# Fitting a nanobody to a DUF1080 protein

Acidic side chains are awkward things to cover. Water solvates them well, and a binder that displaces it has to offer something in return. At this site on a DUF1080 domain-containing protein from Acidobacteriaceae, aspartates and glutamates lie among aromatic rings, histidines and loop backbone, so a nanobody has to satisfy polar and nonpolar groups at close quarters.

The target sequence: MEADAQRAGQTIPGEDWVQLFNGKDLSGWTPVGAESWSVESDGVLHGKGLTKAYGYLETNRDYKDFQLSLRFKCVGDGNSGVFFHTAFKPNSVDTTQGMQFEIDCTMMHHTAGVYAEDGRGWVVWPAPENEGVVRRGDWNDYFLEVVGNRYRSRLNGVQMVDYTDPKPGAPDGRIALQLHAGGEGNMQFKDIWIRDLSK

The starting nanobody: QVQLVESGGGLVQPGGSLRLSCAASGIIFYIHEMGWYRQAPGKQRELVARSNRNGRTFYADSVKGRFTISRDNDKSTVYLQMNSLKPEDTAVYYCNIDVFTRWSNEEEESWGQGTQVTVSS

Predicted starting complex, target first:
């Protein structure tokens, strides 16, 4: 199990892994908000913050326990993130629950840290020596694990956080990719694979 | 340096409305948590309303349905719309922005100077 989720640049081969993003269209996903989500001919998922409002691309189903592998590129200097156990108010970008693994293209800090939507805010940051692991303008290999109340992240082969939440929120919900309001929202994603550990 | 300037307070009759503003400078505004707190004489400062980094809002029970926090990223300003004001809402209102730095694992809070709201009975 640990071998499936270890190093930057690796394709995730495995019997129990499935493509969460098919590289062709947005099947299995739903845009939330007015920002643009599209798939390029080379299979790259592109999020563009046309209005600089919040925007999300959420899965059409809930996930509880999972491993998630993806690549992201900071094309702009905005903020983003991978939300989990998330839900939104109807026809709104307002969350009603959720947590996120940070993606910060401003390079201000805390990529791969965990932020709670329940009012606690930041629950864990990466160690200071790892704050510079994220790459601007290049692909980042991002591995995320959520099992019960334990949240783990690796970025570019580096263990970033391993946090056990003493007050976990909802135990399941959507996975969503974010375009933060403000800044230049210009994000690329590819190679998004999931291993559903709830079975 | 982060600077926060509150405005919009004043004297109002019960049932009236006020809109508080907090203009921020010296920070990248849109990525921070922001909130309003209040302090009546002889009391502890208490949370009134908070907007997290992702725009989700939280309210003290005493103001739910009457107060609305919002932000305008283009103007680097956070607002508090206060409707149906009551004498117990009388307090100095402070805005707050949680600011973190590249050099620290802890968030640093920044506060304004406050604006007085008085609801005469």
């Amino acid at each position: 199990m640990e071998a499936d989720a270890q190093r930057a640049g690796q394709t995730i081969p495995g019997e129990d892994w499935v493509q969460l993003f098919n590289g062709k269209d947005l099947s299995g996903w739903t845009p939330v908000g007015a920002e643009s989500w599209s798939v390029e001919s080379d299979g790259v998922l592109h999020g563009k913050g046309l209005t600089k409002a919040y925007g999300y691309l959420e899965t059409n189903r809930d996930y509880k326990d999972f491993q998630l592998s993806l690549r992201f590129k900071c094309v702009g200097d905005g903020n983003s993130g991978v939300f989990f156990h998330t839900a939104f108010k109807p026809n709104s970008v307002d969350t009603t629950q959720g947590m996120q693994f940070e993606i910060d293209c401003t390079m201000m800090h805390h990529t791969a840290g965990v932020y709670a939507e329940d009012g606690r805010g930041w629950v864990v940051w990466p160690a200071p020596e790892n704050e510079g692991v994220v790459r601007r303008g290049d692909w980042n290999d991002y591995f995320l694990e959520v099992v019960g109340n334990r949240y783990r992240s690796r970025l570019n082969g580096v263990q970033m956080v391993d946090y056990t939440d003493p007050k976990p929120g909802a135990p399941d919900g959507r996975i969503a990719l974010q375009l933060h309001a403000g800044g230049e929202g210009n994000m690329q994603f590819k190679d998004i694979w999931i291993r559903d550990l709830s079975k | 340096q982060v600077q926060l300037v509150e405005s919009g307070g004043g004297l109002v009759q019960p049932g009236g409305s006020l809109r508080l503003s907090c203009a921020a400078s010296g920070i990248i505004f849109y990525i921070h948590e922001m909130g309003w707190y209040r302090q009546a004489p002889g009391k502890q400062r208490e949370l009134v309303a908070r907007s997290n980094r992702n725009g989700r809002t939280f309210y003290a029970d005493s103001v739910k349905g009457r107060f609305t926090i919002s932000r305008d990223n283009d103007k680097s300003t956070v607002y508090l719309q206060m409707n149906s004001l009551k004498p117990e809402d009388t307090a100095v209102y402070y805005c707050n922005i949680d600011v973190f730095t590249r050099w620290s694992n802890e968030e640093e809070e920044s506060w304004g100077q406050g604006t007085q709201v008085t609801v005469s009975s």

Every structure and effect on binding here is computed, a judgment drawn from a predicted interface and not a measurement. Numbering runs sequentially along each chain, without an antibody scheme. Each design makes substitutions in the best nanobody so far, which we call the template.

## The CDR1 and CDR3 aromatics

With Tyr30→Gly and Phe100→Gly in place, predicted binding falls sharply. In the template, Tyr30 in CDR1 rests on the target's Gly182 and Gly183, and Phe100 in CDR3 lies against its Trp125. The variant has no reliable docked position. Glycine removes both rings and makes the loops more flexible, and either effect could be responsible.

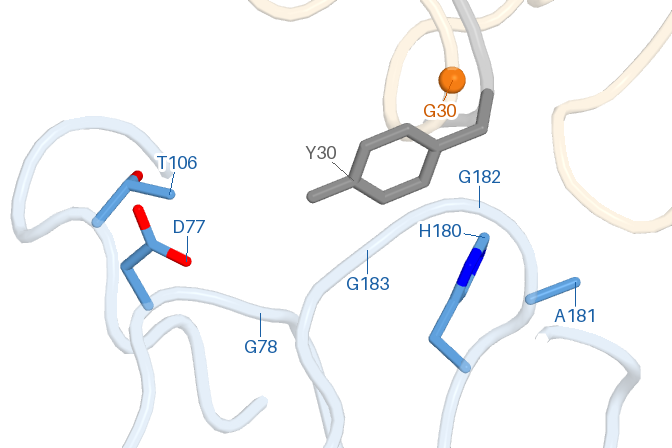
Tyr30→Gly near the target's Gly182 and Gly183, with the old side chain in gray, the new residue in orange and target residues in blue. Here and below, any dashes link polar atoms that lie close in one sampled model; some don't hold up in repeat predictions, and the text doesn't count them.

## The CDR2 turn

Asn54→Leu with Arg102→Ala leaves the modelled hold on the target much looser. The binder's Asn54 sits against the target's Phe83 and hydrogen bonds to Glu117 and Gln178, while its Arg102, in CDR3, has no lasting contact. The variant cannot be placed with confidence. Leucine is close to asparagine in size but cannot make those bonds, so it is the likelier culprit.

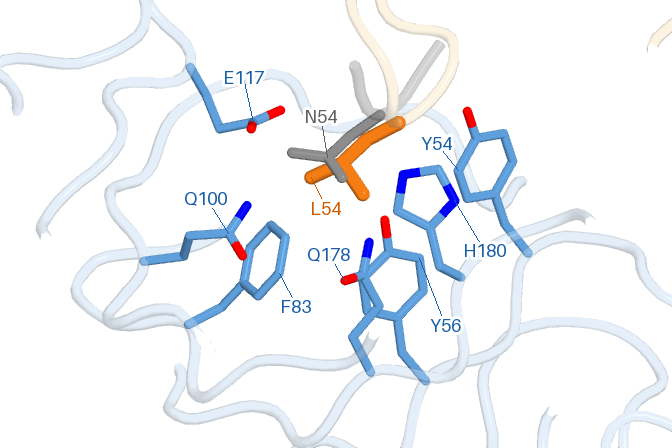
Asn54→Leu, overlaid on the template's pose, near the target's Phe83, Glu117 and Gln178.

The pairing of Asn54→Asp and Glu106→Gln is predicted to hurt binding badly. The binder's Glu106 only grazes the target's Trp125. Aspartate keeps the shape of Asn54 but loses its hydrogen bond donor and would put a negative charge beside the target's Glu117. That repulsion may be why no convincing complex emerges.

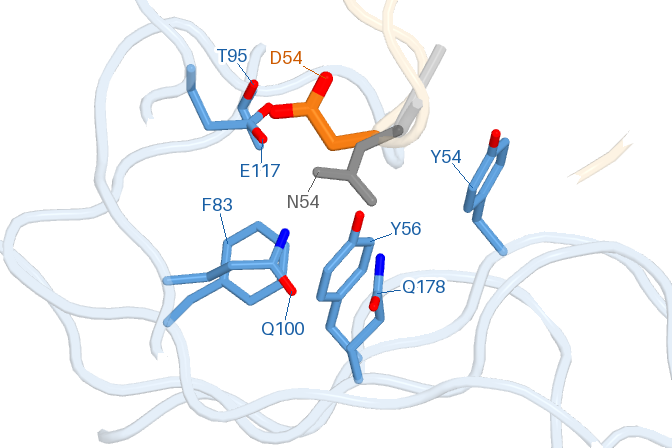
Asn54→Asp, overlaid on the template's pose, near the target's Gln100, Glu117 and Gln178.

The computed outcome of Arg53→Val and Gly55→Trp is a large loss of binding. The binder's Arg53 forms a salt bridge with the target's Glu102, lies against Tyr115 and Trp122, and has backbone hydrogen bonds with Tyr54, Tyr115 and His180. Its Gly55 also has a backbone bond with that Tyr54. Valine lacks arginine's reach and charge, and tryptophan may crowd the turn. The docking becomes uncertain, and the starting design remains the template.

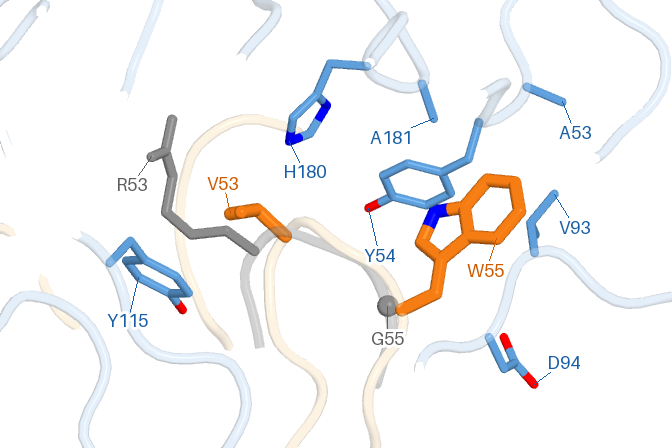
Arg53→Val and Gly55→Trp, overlaid on the template's pose, near the target's Tyr54, Tyr115 and His180.

## The CDR1 side of the site

Bottom line on Tyr30→Arg and His32→Asp: better predicted binding. Where tyrosine lay on the target's glycines, arginine meets Asn79 and forms a salt bridge with Asp104. The binder's His32 had no stable partner, whereas Asp32 accepts a hydrogen bond from the target's Trp122. Nearby, the binder's Phe29 settles against Thr106 and His109, and its Phe100 also reaches His109, although Gly55 loses its backbone bond. Both new side chains find a complementary group, so they may share the credit. Both enter the template.

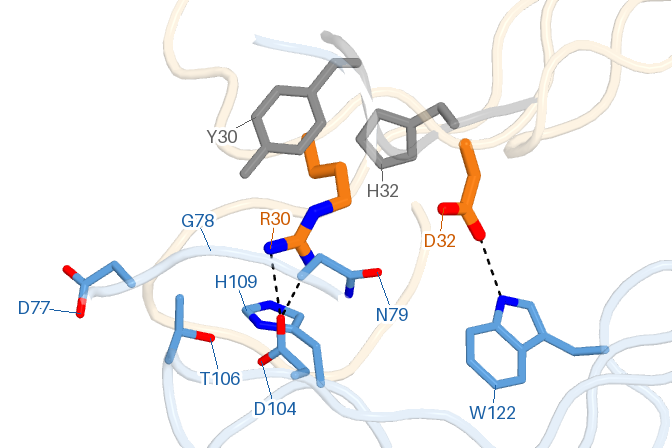
Tyr30→Arg and His32→Asp near the target's Asn79, Asp104 and Trp122, with the old binder overlaid on the new pose.

## CDR2 and its flanks

With Arg53→Tyr and Phe58→Asn, predicted binding drops steeply. Tyrosine cannot replace the salt bridge to the target's Glu102, and asparagine gives up the ring that the binder's Phe58 lays on Asp118 and Gly119. The model finds no dependable pose, and either loss might account for that.

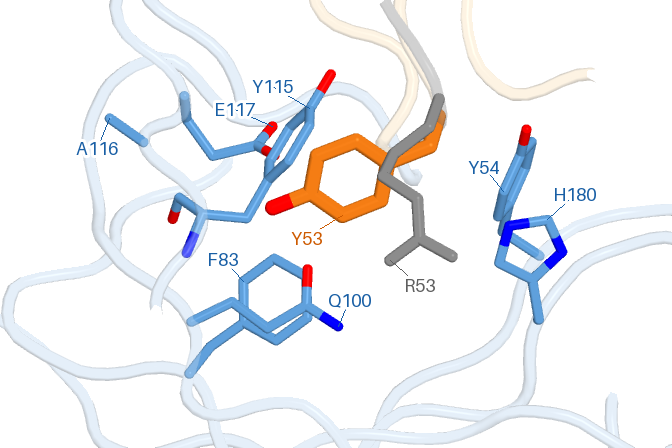
Arg53→Tyr, overlaid on the template's pose, near the target's Gln100, Tyr115 and His180.

Asn54→Tyr with Phe58→Met leaves the computed grip far weaker. In this template, Asn54 hydrogen bonds to the target's Gln100 as well as Glu117 and Gln178. A tyrosine is probably too bulky to serve those partners, while methionine lacks the flat face of Phe58. The binder's placement is again unresolved.

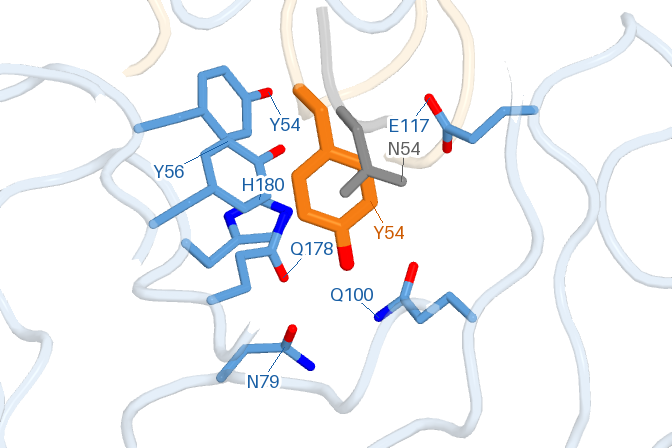
Asn54→Tyr, overlaid on the template's pose, near the target's Gln100, Glu117 and Gln178.

The combination of Glu33→Tyr, Asn54→Thr and Glu107→Met is expected to harm binding severely. In the template, Glu33 hydrogen bonds to the target's Tyr115, and Glu107 merely brushes Trp122 and Trp125. Threonine is polar, but its short, branched side chain may miss the partners of Asn54. With no trustworthy pose, the effects cannot be separated.

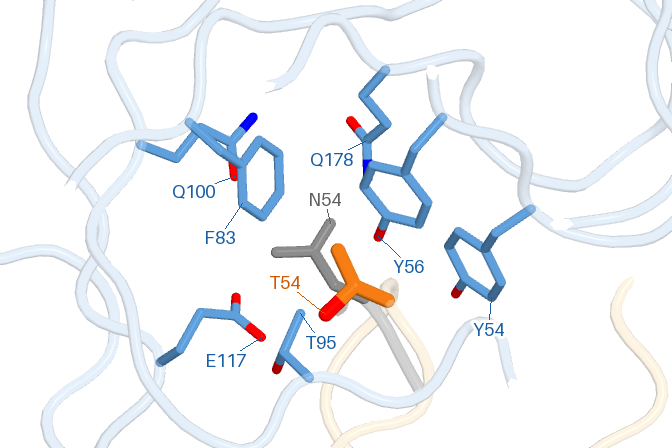
Asn54→Thr, overlaid on the template's pose, near the target's Phe83, Glu117 and Gln178.

The predicted result of Asn54→Ser and Arg102→Ser is a major loss of binding, with no settled pose. The binder's Arg102 has a salt bridge to the target's Asp77 in this template, so both substitutions remove a polar contact. Serine should fit at position 54, but a hydroxyl probably cannot do the work of an amide, which donates and accepts through separate atoms.

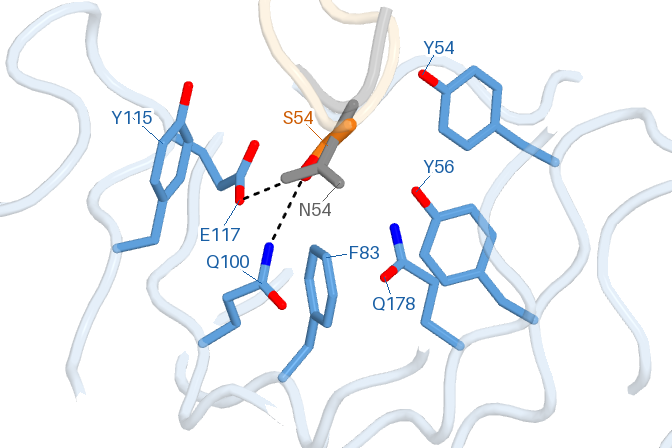
Asn54→Ser near the target's Gln100, Glu117 and Gln178.

## The Glu102 pocket and the Trp125 loop

The verdict on Arg53→Lys and Asn105→Tyr is improved binding in the model. Lysine keeps arginine's backbone bonds, its salt bridge to the target's Glu102 and its contact with Tyr115, adds a hydrogen bond to Gln100, and also meets Trp122. In CDR3, Asn105 engaged only the target's His110. Tyrosine preserves that contact and its backbone bond, spreads across Trp125, Pro128 and Glu131, and hydrogen bonds to the backbone of Pro126. A closer polar fit and broader packing could both contribute, and both substitutions join the template.

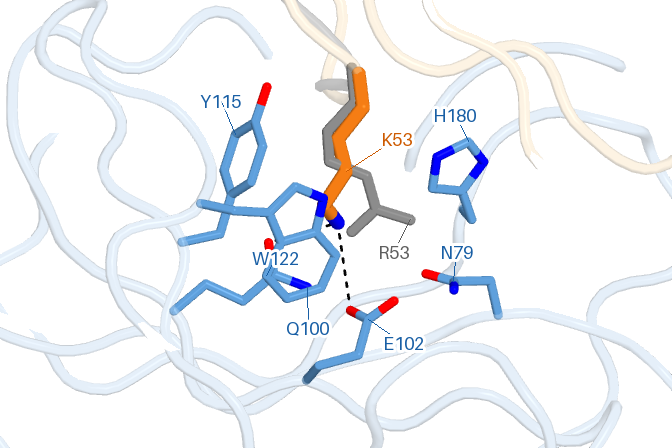
Arg53→Lys near the target's Gln100, Glu102, Tyr115 and Trp122.

With Arg30→Tyr and Lys53→Met in place, computed binding plunges. These remove the positive charges facing the target's Asp104 and Glu102, and no clear docking survives. The starting design docks with Tyr30, which points suspicion toward methionine or the combination.

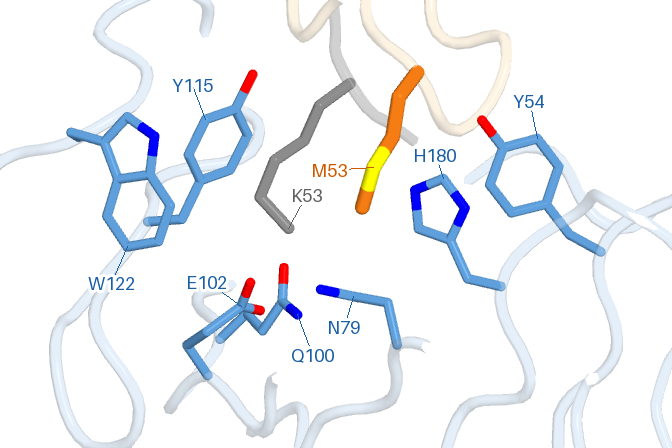
Lys53→Met, overlaid on the template's pose, near the target's Gln100, Glu102 and Tyr115.

Lys53→Asn with Tyr105→Leu leaves the predicted hold much slacker. Asparagine is neutral and probably too short to reach the target's Glu102. Leucine has neither the ring that covers the Trp125 loop nor a hydroxyl to bond with it. Both are plausible reasons why the complex is left poorly defined.

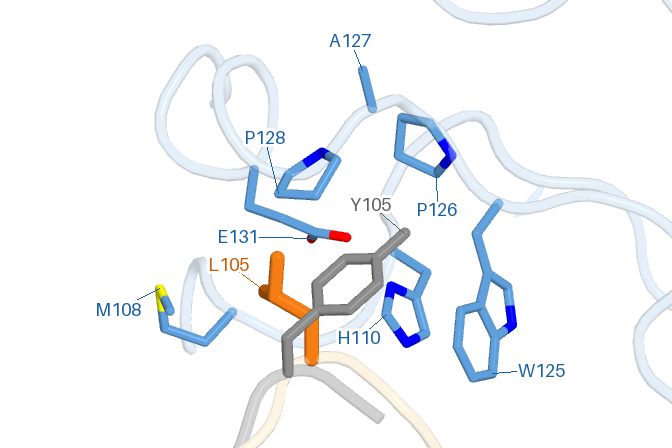
Tyr105→Leu, overlaid on the template's pose, near the target's His110, Trp125 and Pro128.

Making Phe29→His and Lys53→Phe together greatly damages modelled binding. Histidine puts a more polar ring where the binder's Phe29 touches the target's Thr106. Phenylalanine might suit the aromatics around Lys53, but it offers nothing to the target's Glu102 or Gln100. No credible pose results.

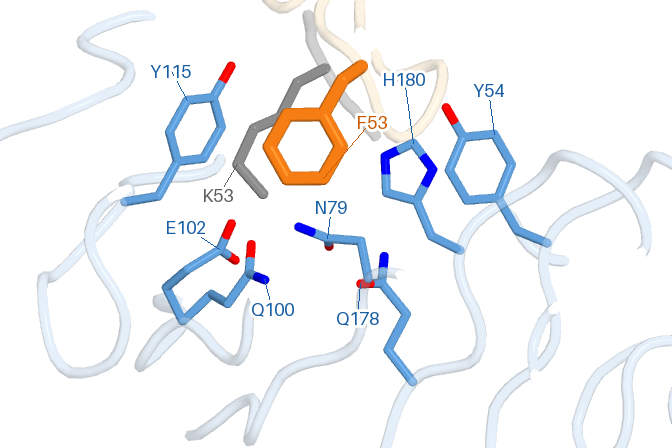
Lys53→Phe, overlaid on the template's pose, near the target's Gln100, Glu102 and Tyr115.

The outcome of Arg56→Lys and Thr101→Ser is no real change in predicted binding. In CDR2, Arg56 lies against the target's Thr96 and Glu117 and hydrogen bonds to their backbones. Lysine keeps Glu117 and bonds to the backbone of Thr95 in place of Thr96, which looks like an even trade. Ser101 loses threonine's faint contact with the target's His109. The binder's Tyr105 gains Met108 but gives up Trp125 and its bonds to His110 and Pro126. The template stays as it is.

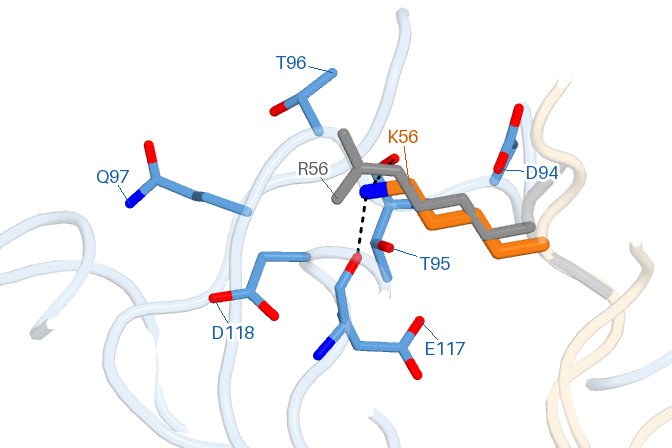
Arg56→Lys near the target's Thr95, Thr96 and Glu117.

Bottom line on Lys53→Met and Glu106→Lys: far poorer predicted binding. This time there is a pose to inspect. Methionine retains the backbone bonds and the packing on the target's Tyr115 and Trp122, but loses the Glu102 salt bridge and the Gln100 hydrogen bond. That suggests filling the pocket is not enough without the charge.

The other substitution may matter too, since Lys106 loses the contact glutamate made with the target's Trp125. The binder's Tyr105 also shifts toward Met108, losing its packing on His110 and Trp125, and its Asp74 loses a salt bridge to the target's Lys52.

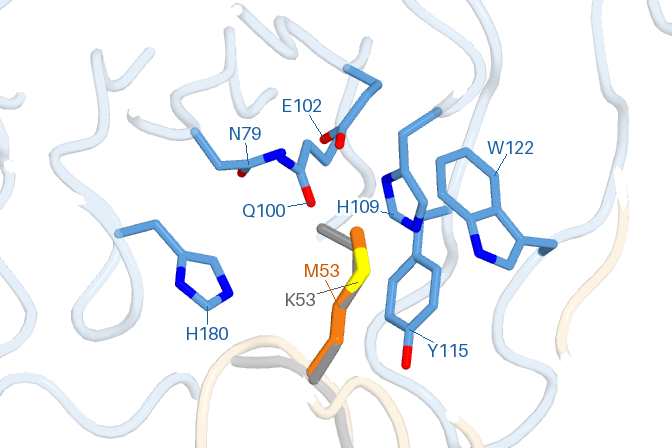
Lys53→Met near the target's Gln100, Glu102, Tyr115 and Trp122.

## The edges of CDR3 and CDR2

With Val99→Phe and Trp103→Ser, predicted binding rises. Neither CDR3 position holds a steady contact with the target before or after, so direct contacts do not explain the gain. Elsewhere, the binder's Thr101 makes a backbone hydrogen bond with the target's His109, and its Tyr105 adds a hydrogen bond to Trp125. Perhaps the loop sits more favorably. Both substitutions carry forward.

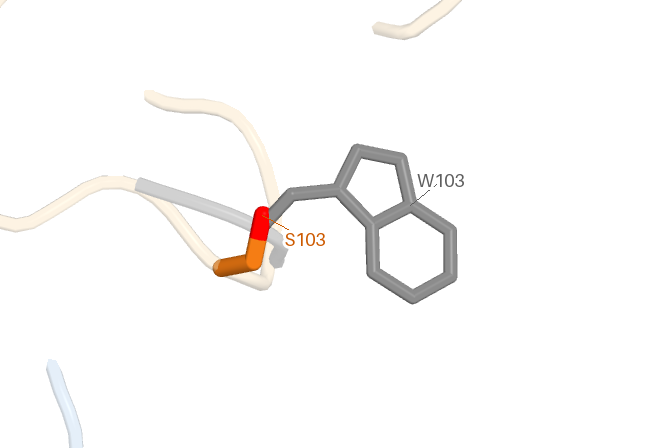
Trp103→Ser, with no target residue close enough to be drawn.

Asn52→Thr with Arg102→Gln leaves the modelled hold looser. Like asparagine, the binder's Thr52 lies against the target's Tyr115 and hydrogen bonds to Glu117, and its Glu33 now leans on Tyr115 too. The binder's Arg102 skimmed Met108 and His109, while glutamine skims only His109. These small shifts do not explain the decline, though losing a positive charge near an acidic site might contribute.

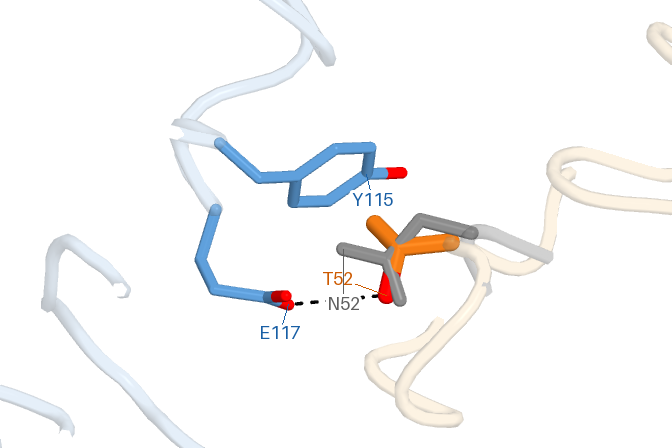
Asn52→Thr beside the target's Tyr115 and Glu117.

The combination of Arg56→Lys, Thr57→Pro and Asp98→Lys is predicted to help binding. Lys56 keeps arginine's hydrogen bonds to the backbones of the target's Thr95 and Glu117 and adds one to the Thr95 side chain, while giving up the Thr96 backbone bond and the packing on Thr96 and Glu117. The binder's position 57 still only grazes Asp94, and position 98 has no steady contact either way.

Lys56 appeared earlier in a design that came out level, so its companions may matter here. Proline could stiffen CDR2, and Lys98 could improve the overall charge match, but neither is tested alone. All three are kept.

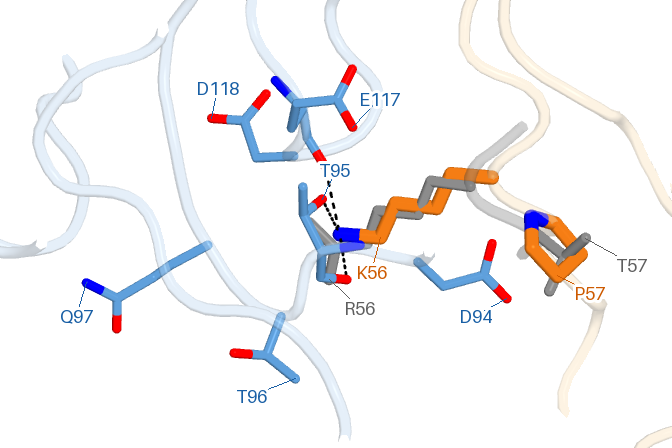
Arg56→Lys and Thr57→Pro near the target's Asp94, Thr95 and Glu117.

## The assembled interface

That last design is the best overall, with a confidently modelled interface and far better predicted binding than the start. It carries Tyr30→Arg, His32→Asp, Arg53→Lys, Arg56→Lys, Thr57→Pro, Asp98→Lys, Val99→Phe, Trp103→Ser and Asn105→Tyr.

Its sequence: QVQLVESGGGLVQPGGSLRLSCAASGIIFRIDEMGWYRQAPGKQRELVARSNKNGKPFYADSVKGRFTISRDNDKSTVYLQMNSLKPEDTAVYYCNIKFFTRSSYEEEESWGQGTQVTVSS

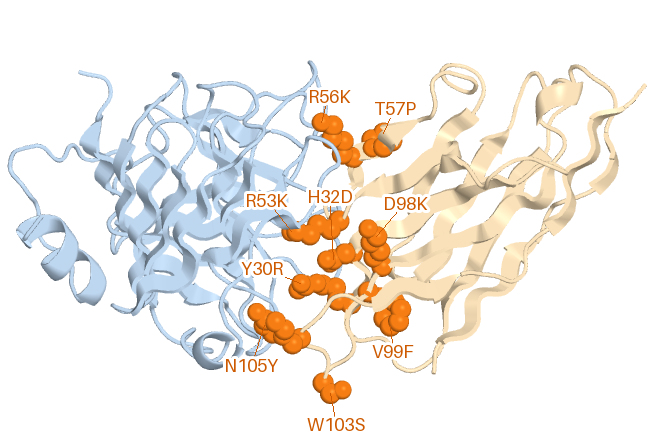
The final complex, with the target in pale blue, the binder in pale orange and side chains that differ from the start as orange spheres.

## What this target asks of a binder

The predictions favor a long, positively charged side chain at binder position 53, reaching past the target's Tyr115 to Glu102, and asparagine at position 54 to meet Gln100, Glu117 and Gln178. Every design with a neutral residue at 53, or anything else at 54, fares far worse, though each also carries another substitution.

Around that core, the models favor Arg30, which in the final design pairs with the target's Glu102 and Asp104, and hydrogen bond acceptors at 32 and 33 for Trp122 and Tyr115. Asn52 bonds to the target's Glu117, and either lysine or arginine at 56 can bond to the nearby backbone.

Aromatics cover the rim: the binder's Phe29 on Thr106 and His109, Phe58 on Asp118 and Gly119, Phe100 on His109 and His110, and Tyr105 along the stretch from Trp125 to Glu131. The predictions argue against stripping away those rings, crowding the CDR2 turn, placing an acid beside the target's Glu117, or covering its carboxylates with side chains that offer only packing.